# Swapping residues in a minibinder for an Okeania phospholipase D-like protein

The target is a phospholipase D-like domain-containing protein from Okeania, possibly just one domain of it.

Target sequence: MREYLVKALTEAKNRLMIVSPSIKVNVVDKEFLSNLEATLRRKVKVYIIYGIKGSNSQNDDKSIKQLENLKANHKNLLFDKTENSHRKQIICDDKFAIVTSFNFLSFRADPNLTYRDELGVIIRDKQTIEDLFNSGINLII

Starting binder: MSEEELEAMREVDRLEREALRKLHKLEKVSPDVIVIHDPGPTDADDDSPEDAILELESFLEALDLLERRRERRRRRRRR

The two are predicted to dock like this:
């Protein structure tokens, strides 16, 4: 997943959407913030949408503050919270979308969760990408 | 473990099977779909069964969008 996030940040030319249920420090690190700022300086319209309702995951307050500071300095960053997003998706221009699920194998009733595997799908159909983007925009309103 | 938690875990299992079934079908019929595995440490112990249900439902909605686009293309001559 990390490599697709870096790919999207570096390749986006017009728009980039990142939807995640939570914001964690192991994802929003110095490298991520540096790549994101470079993307914003290229005038890419960036949407970062997150949701926490019903989640045990903790949002990292420092990471949220750093993203709010970028939003204050870059008008092409939309960084908003939604109440109902449990999506993990990345949409890069109209070139690709990535949608992921919860880790299927680690959630089964195994008290020693020793194997974790997250399934995802890469979608390159332009109209499907547009439908996913529009669905993601509706999370904000 | 409460009865609500057990029922949520059963729903997770049901949604997982549905998601795998849809992925398997889409992978066979669409070159625009690539299934990826992202093995590695996750915070699965931090997620509740209720959160897993919502994430799986969101994933299934994305697969439904892909199926609807494929159905429209089949009806048009381009397919």
């Amino acid at each position: 997943m990390r490599e697709y996030l870096v790919k999207a940040l570096t390749e986006a030319k017009n728009r980039l959407m990142i939807v995640s249920p939570s914001i964690k420090v192991n994802v929003v690190d110095k490298e991520f913030l540096s790549n994101l700022e470079a993307t914003l300086r290229r005038k890419v319209k960036v949407y970062i949408i997150y949701g926490i309702k019903g989640s045990n995951s903790q949002n990292d307050d420092k990471s949220i503050k750093q993203l709010e500071n970028l939003k204050a300095n870059h008008k092409n960053l939309l960084f908003d919270k939604t109440e109902n997003s449990h999506r993990k998706q990345i949409i890069c221009d109209d070139k690709f979308a990535i949608v992921t699920s919860f880790n299927f194998l680690s959630f089964r009733a195994d008290p020693n969760l020793t194997y974790r595997d997250e399934l995802g799908v890469i979608i390159r159909d332009k109209q499907t990408i547009e439908d996913l983007f529009n669905s993601g925009i509706n999370l904000i309103i | 473990m409460s009865e609500e938690e057990l029922e949520a875990m059963r729903e997770v299992d049901r949604l997982e099977r549905e998601a795998l079934r849809k992925l398997h079908k889409l992978e066979k019929v669409s070159p625009d779909v690539i299934v990826i595995h992202d093995p590695g440490p996750t915070d699965a112990d931090d997620d509740s069964p209720e959160d897993a249900i919502l994430e799986l439902e969101s994933f299934l909605e994305a697969l439904d969008l892909l199926e609807r686009r494929r159905e429209r293309r089949r009806r048009r001559r381009r397919r």

All structures and binding outcomes here are computer predictions, not measurements.

1. What does Ala44Leu/Arg69Ala do, when the binder's Ala44 has no lasting partner and its Arg69 rests against target Gln127 and Thr128? The pair is predicted to be harmless, and the starting design remains the baseline. Leu44 grazes target Phe102 and Ala69 still meets Thr128, so the long arginine seems dispensable here.

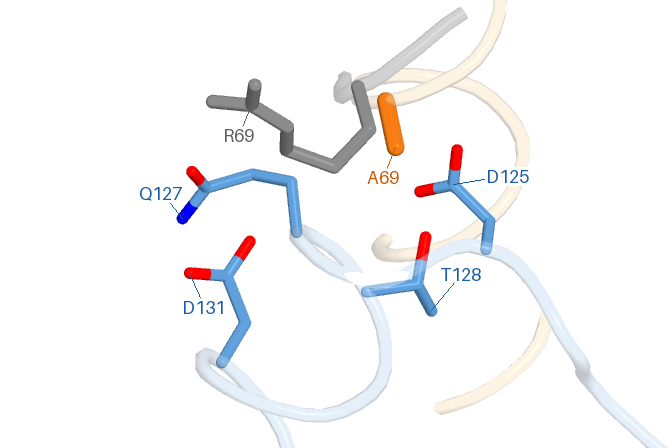
Arg69Ala near target Gln127 and Thr128, with the old side chain gray, the new one orange and target residues blue. In every panel, a dashed line is a polar contact in that particular model; the description keeps to bonds found in a majority of the models.

2. The binder's helical Phe59 lies against target Val99, Thr100, Ser101 and Val121. How does Phe59Ile fare? The modelled interaction gets much stronger, making this the baseline. Ile59 keeps the contacts with Val99 through Ser101 and trades Val121 for Leu119. A compact hydrophobic side chain probably fits these strands better than a bulky ring.

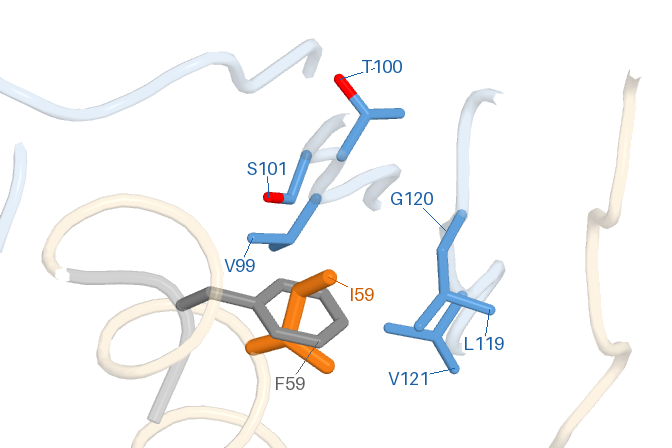
Phe59Ile beside target Val99, Thr100, Ser101, Leu119 and Val121.

3. Binder Arg69 now touches target Gln127 and forms a salt bridge with Asp131. What follows from Arg69His? It ranks better and is kept. His69 hydrogen-bonds to Asp131 and lies against Gln127 and Thr128, while binder Arg73 gains a hydrogen bond to Gln127. The shorter polar ring may sit more snugly against this target helix.

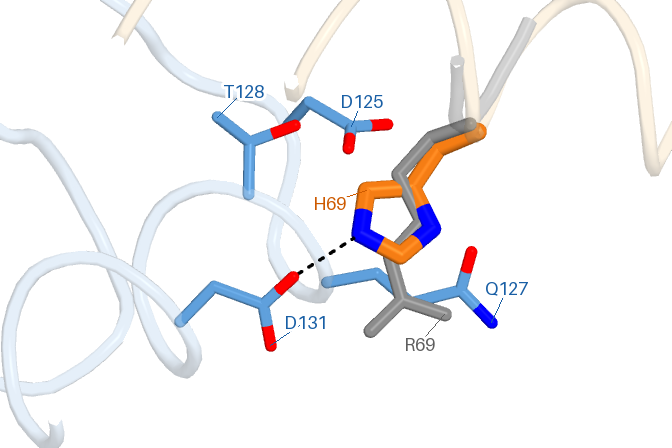
Arg69His with target Gln127, Thr128 and Asp131.

4. On the binder's strand, Ile36 touches target Tyr4, Gly120 and Ile122, and in the following loop Gly40 makes a backbone hydrogen bond with target Arg116. Where does Ile36Val/Gly40Arg land? It comes out behind in the prediction and is dropped. Val36 keeps its partners and adds target Met1, but Arg40 loses the backbone bond and only brushes target Asp117. Either swap could be responsible.

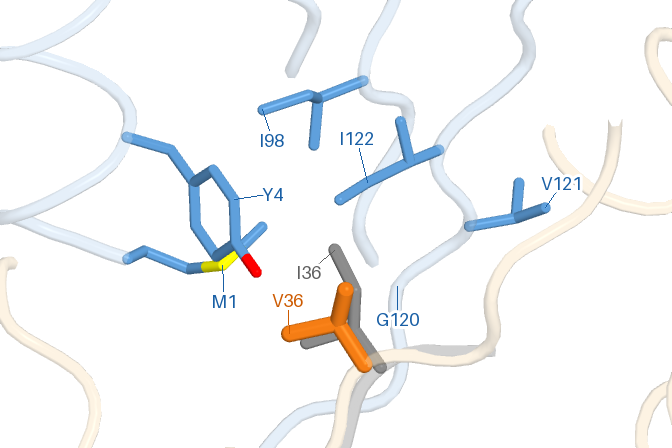
Ile36Val among target Met1, Tyr4, Gly120 and Ile122.

5. What happens with Ala62Tyr, at a binder helix position that touches target Leu132? The design ranks far worse and is discarded. The model cannot place this binder reliably, so its contacts are unknown. There may simply be no room for a large ring between the helix and the target.

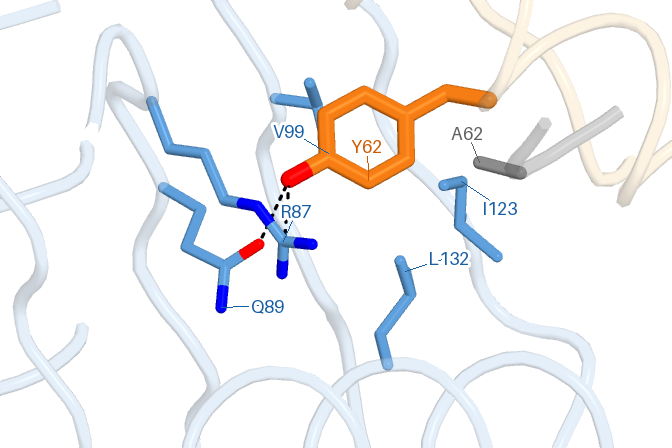
Ala62Tyr with target Val99, Ile123 and Leu132.

6. Binder Leu23 contacts target Leu119 and Val121, and binder Leu54 contacts target His86. What is the effect of Leu23Arg/Leu54Ile? The pair is predicted to be very harmful, so the baseline stays. Ile54 still meets His86, but Arg23 has no lasting partner, and the binder's Gly40 and Thr42 lose hydrogen bonds. Putting a charge on a hydrophobic patch is the likelier cause, though neither swap is tested alone.

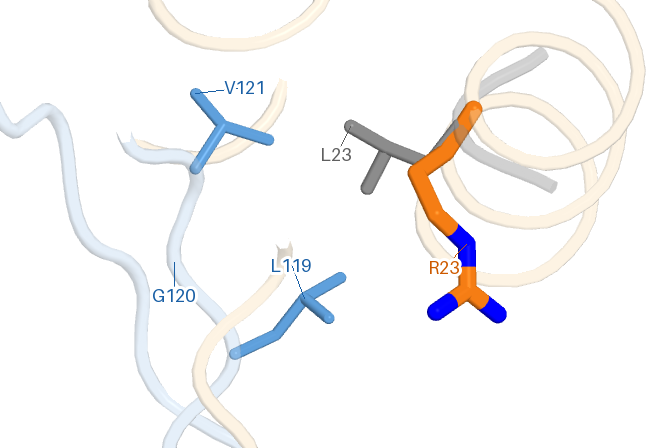
Leu23Arg by target Leu119, Gly120 and Val121.

7. How about Thr42Ala/Leu54Gly, given that the binder's loop residue Thr42 hydrogen-bonds to the backbone of target Thr114 and its Leu54 leans on target His86? The ranking hardly moves, and the baseline stands. Ala42 keeps the backbone-to-backbone bond and touches target Phe107, while Gly54 only skims His86. Neither original side chain appears essential.

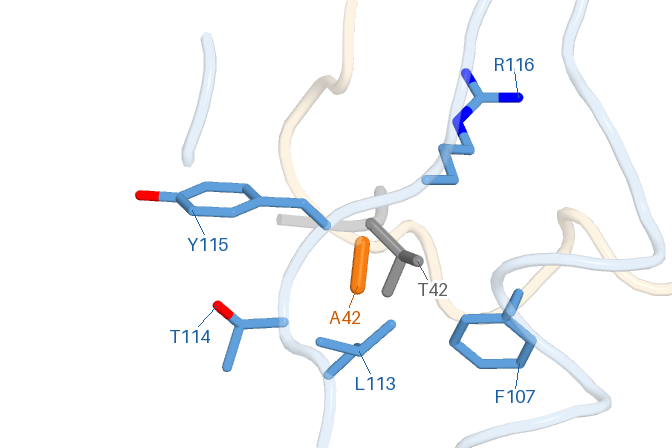
Thr42Ala near target Phe107 and Thr114.

8. Asp46, in the same binder loop, grazes target Ser22, Phe102 and Arg116. Does Asp46Glu change anything? It comes out level and is not adopted. The longer Glu46 forms a salt bridge with target Lys24, but binder Thr42 loses a hydrogen bond to target Thr114, which may offset the gain.

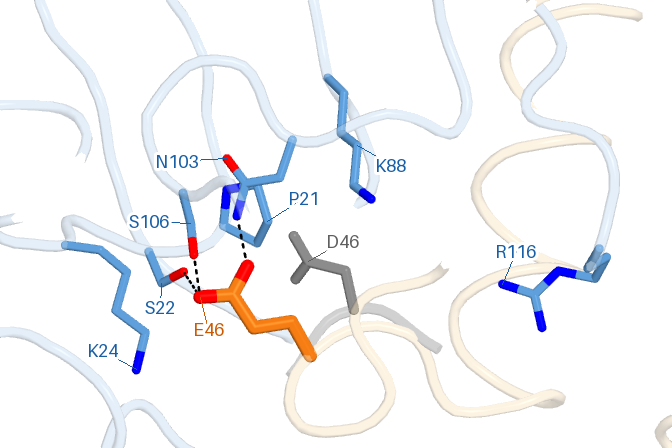
Asp46Glu with target Ser22, Lys24 and Arg116.

9. What does Ile36Val do alone, where the binder's isoleucine meets target Tyr4, Gly120 and Ile122? The modelled interaction gets weaker, and Ile36 stays. Valine keeps the same partners and the backbone bond to Gly120, so the contacts do not explain the loss. Perhaps the smaller side chain fills the space less completely.

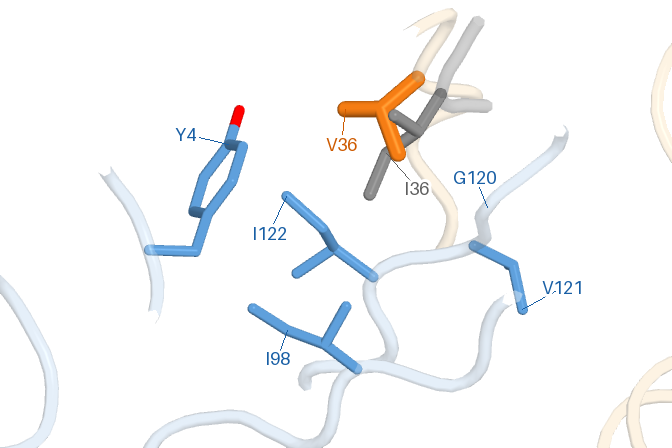
Ile36Val against target Tyr4, Gly120 and Ile122.

10. The binder's Met1 has no steady partner, while its Asp32 bonds backbone to backbone with target Arg124 and touches the like-charged Asp125. What comes of Met1Ile/Asp32Ala? It is far inferior by the score and is rejected. Ile1 stays free, Ala32 merely brushes target Ile122, and binder residues 32, 38 and 40 lose their backbone bonds to the target. The strand pairing seems to loosen, more plausibly through position 32, though that swap is not isolated.

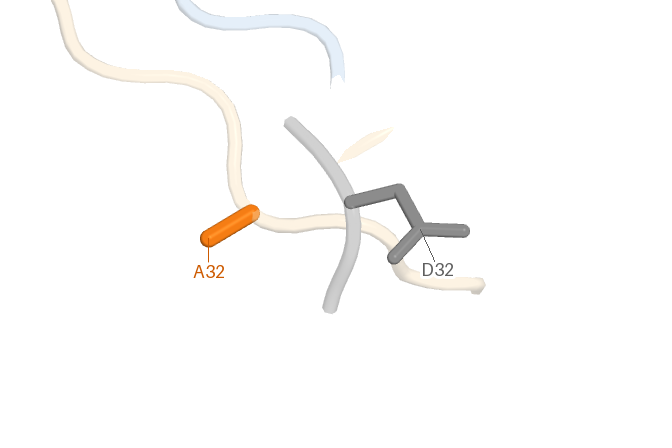
Asp32Ala, with the old binder laid onto the new pose and no target residue near enough to draw.

11. Binder Glu16 lightly touches target Asn103, Phe104 and Leu119, and binder Phe66 would replace a leucine resting on target Asp125 and Thr128. How does Glu16Tyr/Leu66Phe compare? It comes out ahead in the prediction and becomes the baseline. Tyr16 lies against Leu119 and hydrogen-bonds to target Asp117, while Phe66 retains only Asp125. Tyrosine's ring and hydroxyl plausibly suit this mixed surface, but the credit belongs to the pair.

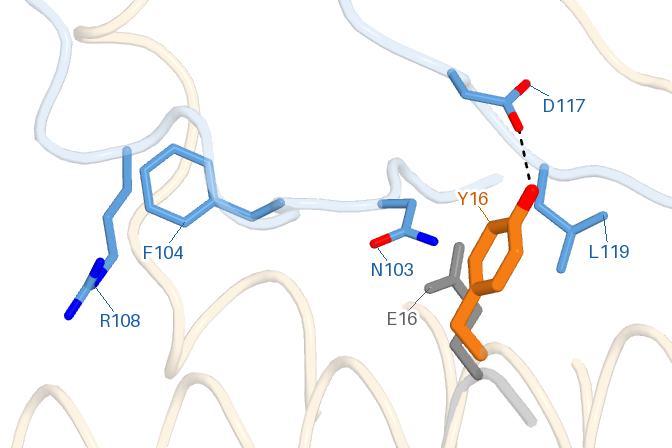
Glu16Tyr near target Asn103, Phe104, Asp117 and Leu119.

12. What about Ile59Thr, with the binder's isoleucine seated on target Val99, Thr100 and Leu119? This ranks worse, so Ile59 remains. Thr59 makes only glancing contact with the target strands. It is branched like isoleucine but smaller and polar, suggesting that this site needs moderate hydrophobic bulk.

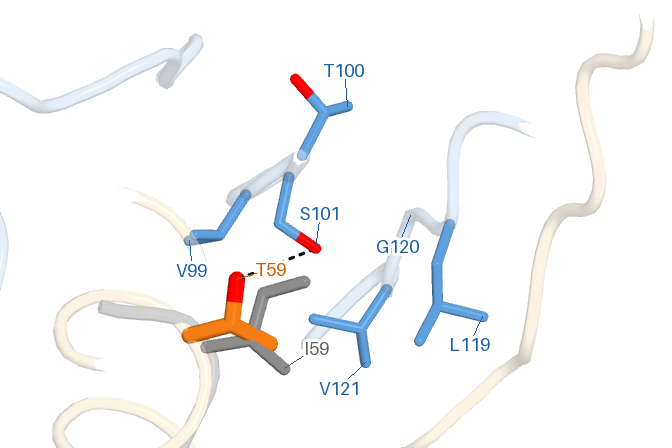
Ile59Thr beside target Val99, Thr100, Ser101, Leu119 and Val121.

13. Binder His69 touches target Gln127 and Thr128 and hydrogen-bonds to Asp131. What does the reversal His69Arg bring? The prediction is about the same, and histidine is retained. Arg69 restores the Asp131 salt bridge and gives up Thr128. Histidine's advantage in step 3 therefore seems to depend on the rest of the design.

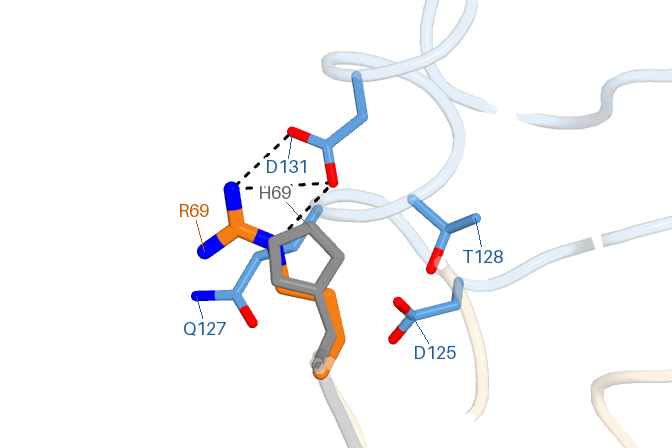
His69Arg with target Gln127, Thr128 and Asp131.

14. Does Met9Tyr matter, at a position in the binder's first helix with no steady target contact? It is predicted to be harmless, leaving the baseline unchanged. Tyr9 finds no lasting partner either, which probably explains the tie.

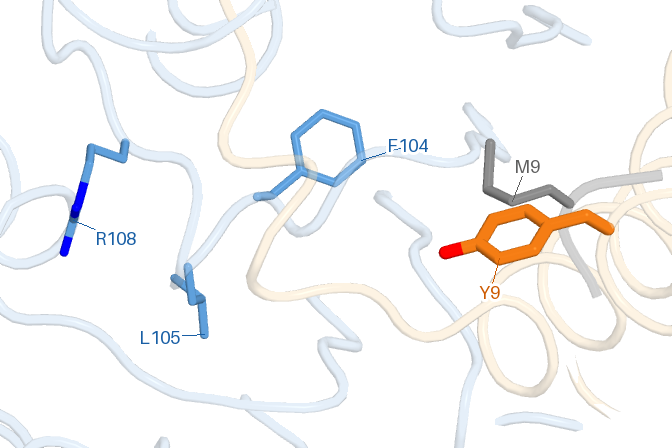
Met9Tyr with target Phe104, Leu105 and Arg108.

15. Binder Glu61 forms a salt bridge with target Arg87. How does the model take Glu61Leu? The two rank alike, and Glu61 stays. Leu61 loses the bridge and gains nothing. That charge pair may contribute little, as is common when water competes for both partners.

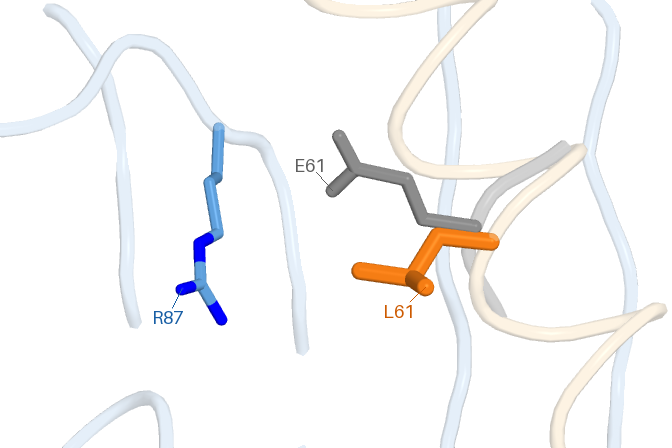
Glu61Leu and target Arg87.

16. The binder's Ile34 meets target Ile122 through both side chain and backbone, while its Pro41 grazes target Thr114, Tyr115 and Arg116. What results from Ile34Gly/Pro41Ser? The modelled interaction holds steady, and the pair is not carried forward. Gly34 keeps the backbone hydrogen bond and Ser41 brushes Arg116. At position 34, the backbone appears to matter more than the side chain.

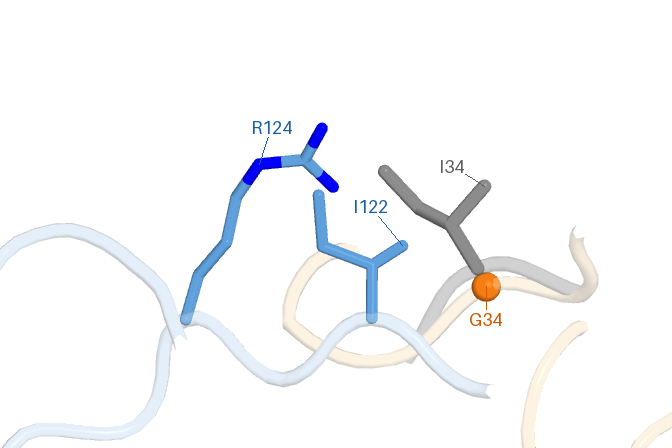
Ile34Gly near target Ile122 and Arg124.

17. What does Asp45Lys do to a binder loop position without a regular target partner? The charge reversal is neutral in the prediction, so the baseline holds. Lys45 is equally unattached and probably faces solvent.

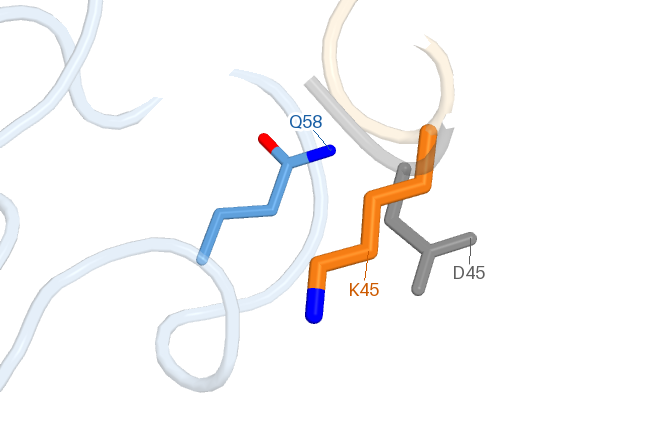
Asp45Lys and target Gln58.

18. How does Ile36Gly fare, replacing the binder side chain that meets target Tyr4, Gly120 and Ile122? It is inferior by the score and is set aside. Gly36 retains only the backbone bond to Gly120. Together with the valine result, this suggests that the site rewards isoleucine's full bulk.

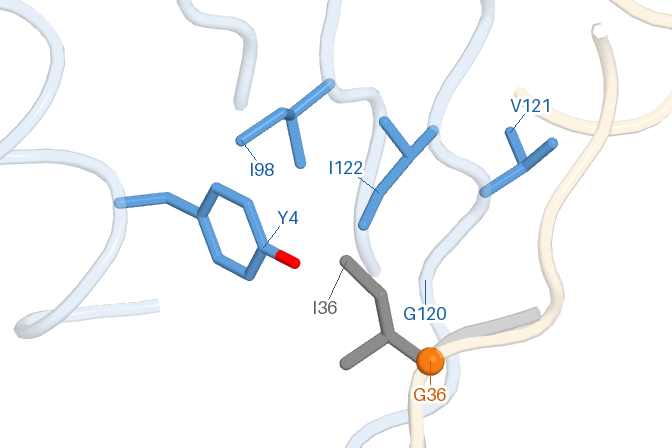
Ile36Gly among target Tyr4, Gly120 and Ile122.

19. Binder Asp38 pairs its backbone with target Glu118, bringing like charges together, and binder Ser58 skims target Arg87 and Val99. What is the outcome of Asp38Arg/Ser58Asp? The pair is predicted to be helpful and becomes the baseline. Arg38 keeps the backbone bond and forms salt bridges with target Glu3 and Glu118, while Asp58 hydrogen-bonds to target His86. Turning repulsion into attraction is a likely reason, although either swap may contribute.

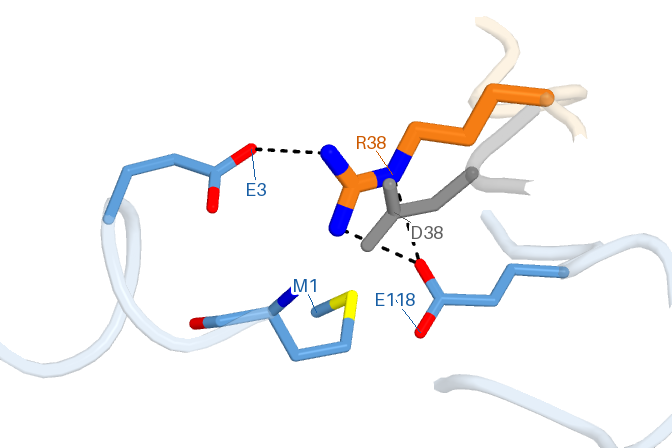
Asp38Arg with target Met1, Glu3 and Glu118.

The best design carries Glu16Tyr/Asp38Arg/Ser58Asp/Phe59Ile/Leu66Phe/Arg69His. It ranks far better than the start, and its predicted interface is confident.

Final binder: MSEEELEAMREVDRLYREALRKLHKLEKVSPDVIVIHRPGPTDADDDSPEDAILELEDILEALDLFERHRERRRRRRRR

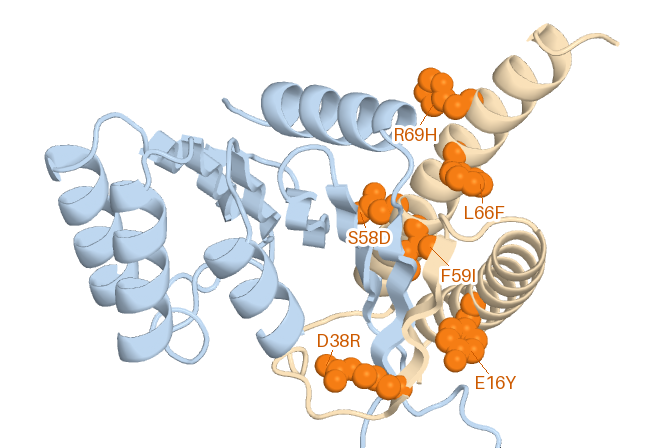
The final complex, with the target pale blue, the binder pale orange and side chains that differ from the start as orange spheres.

The predictions favor a binder strand paired along target Arg116 to Arg124, held by backbone bonds from binder positions 32, 34, 36, 38 and 40. Beside it, they favor hydrophobic side chains of the right size: Ile36 against target Tyr4 and Ile122, Ile59 against target Val99 and Leu119, a small Ala62 by target Leu132, and probably Leu23 over target Leu119 and Val121.

Around that core, the favored binder residues came in pairs: Tyr16 near target Asp117 with Phe66 on target Asp125, and Arg38 facing target Glu3 and Glu118 with Asp58 at target His86. Histidine or arginine can serve at binder position 69, while positions 9, 45 and 61 tolerate the swaps tried.

The predictions argue against shrinking binder residue 36, placing an aromatic ring at 59 or 62, or making 59 small and polar. Less certainly, they discourage a charge at 23 and the loss of Asp32.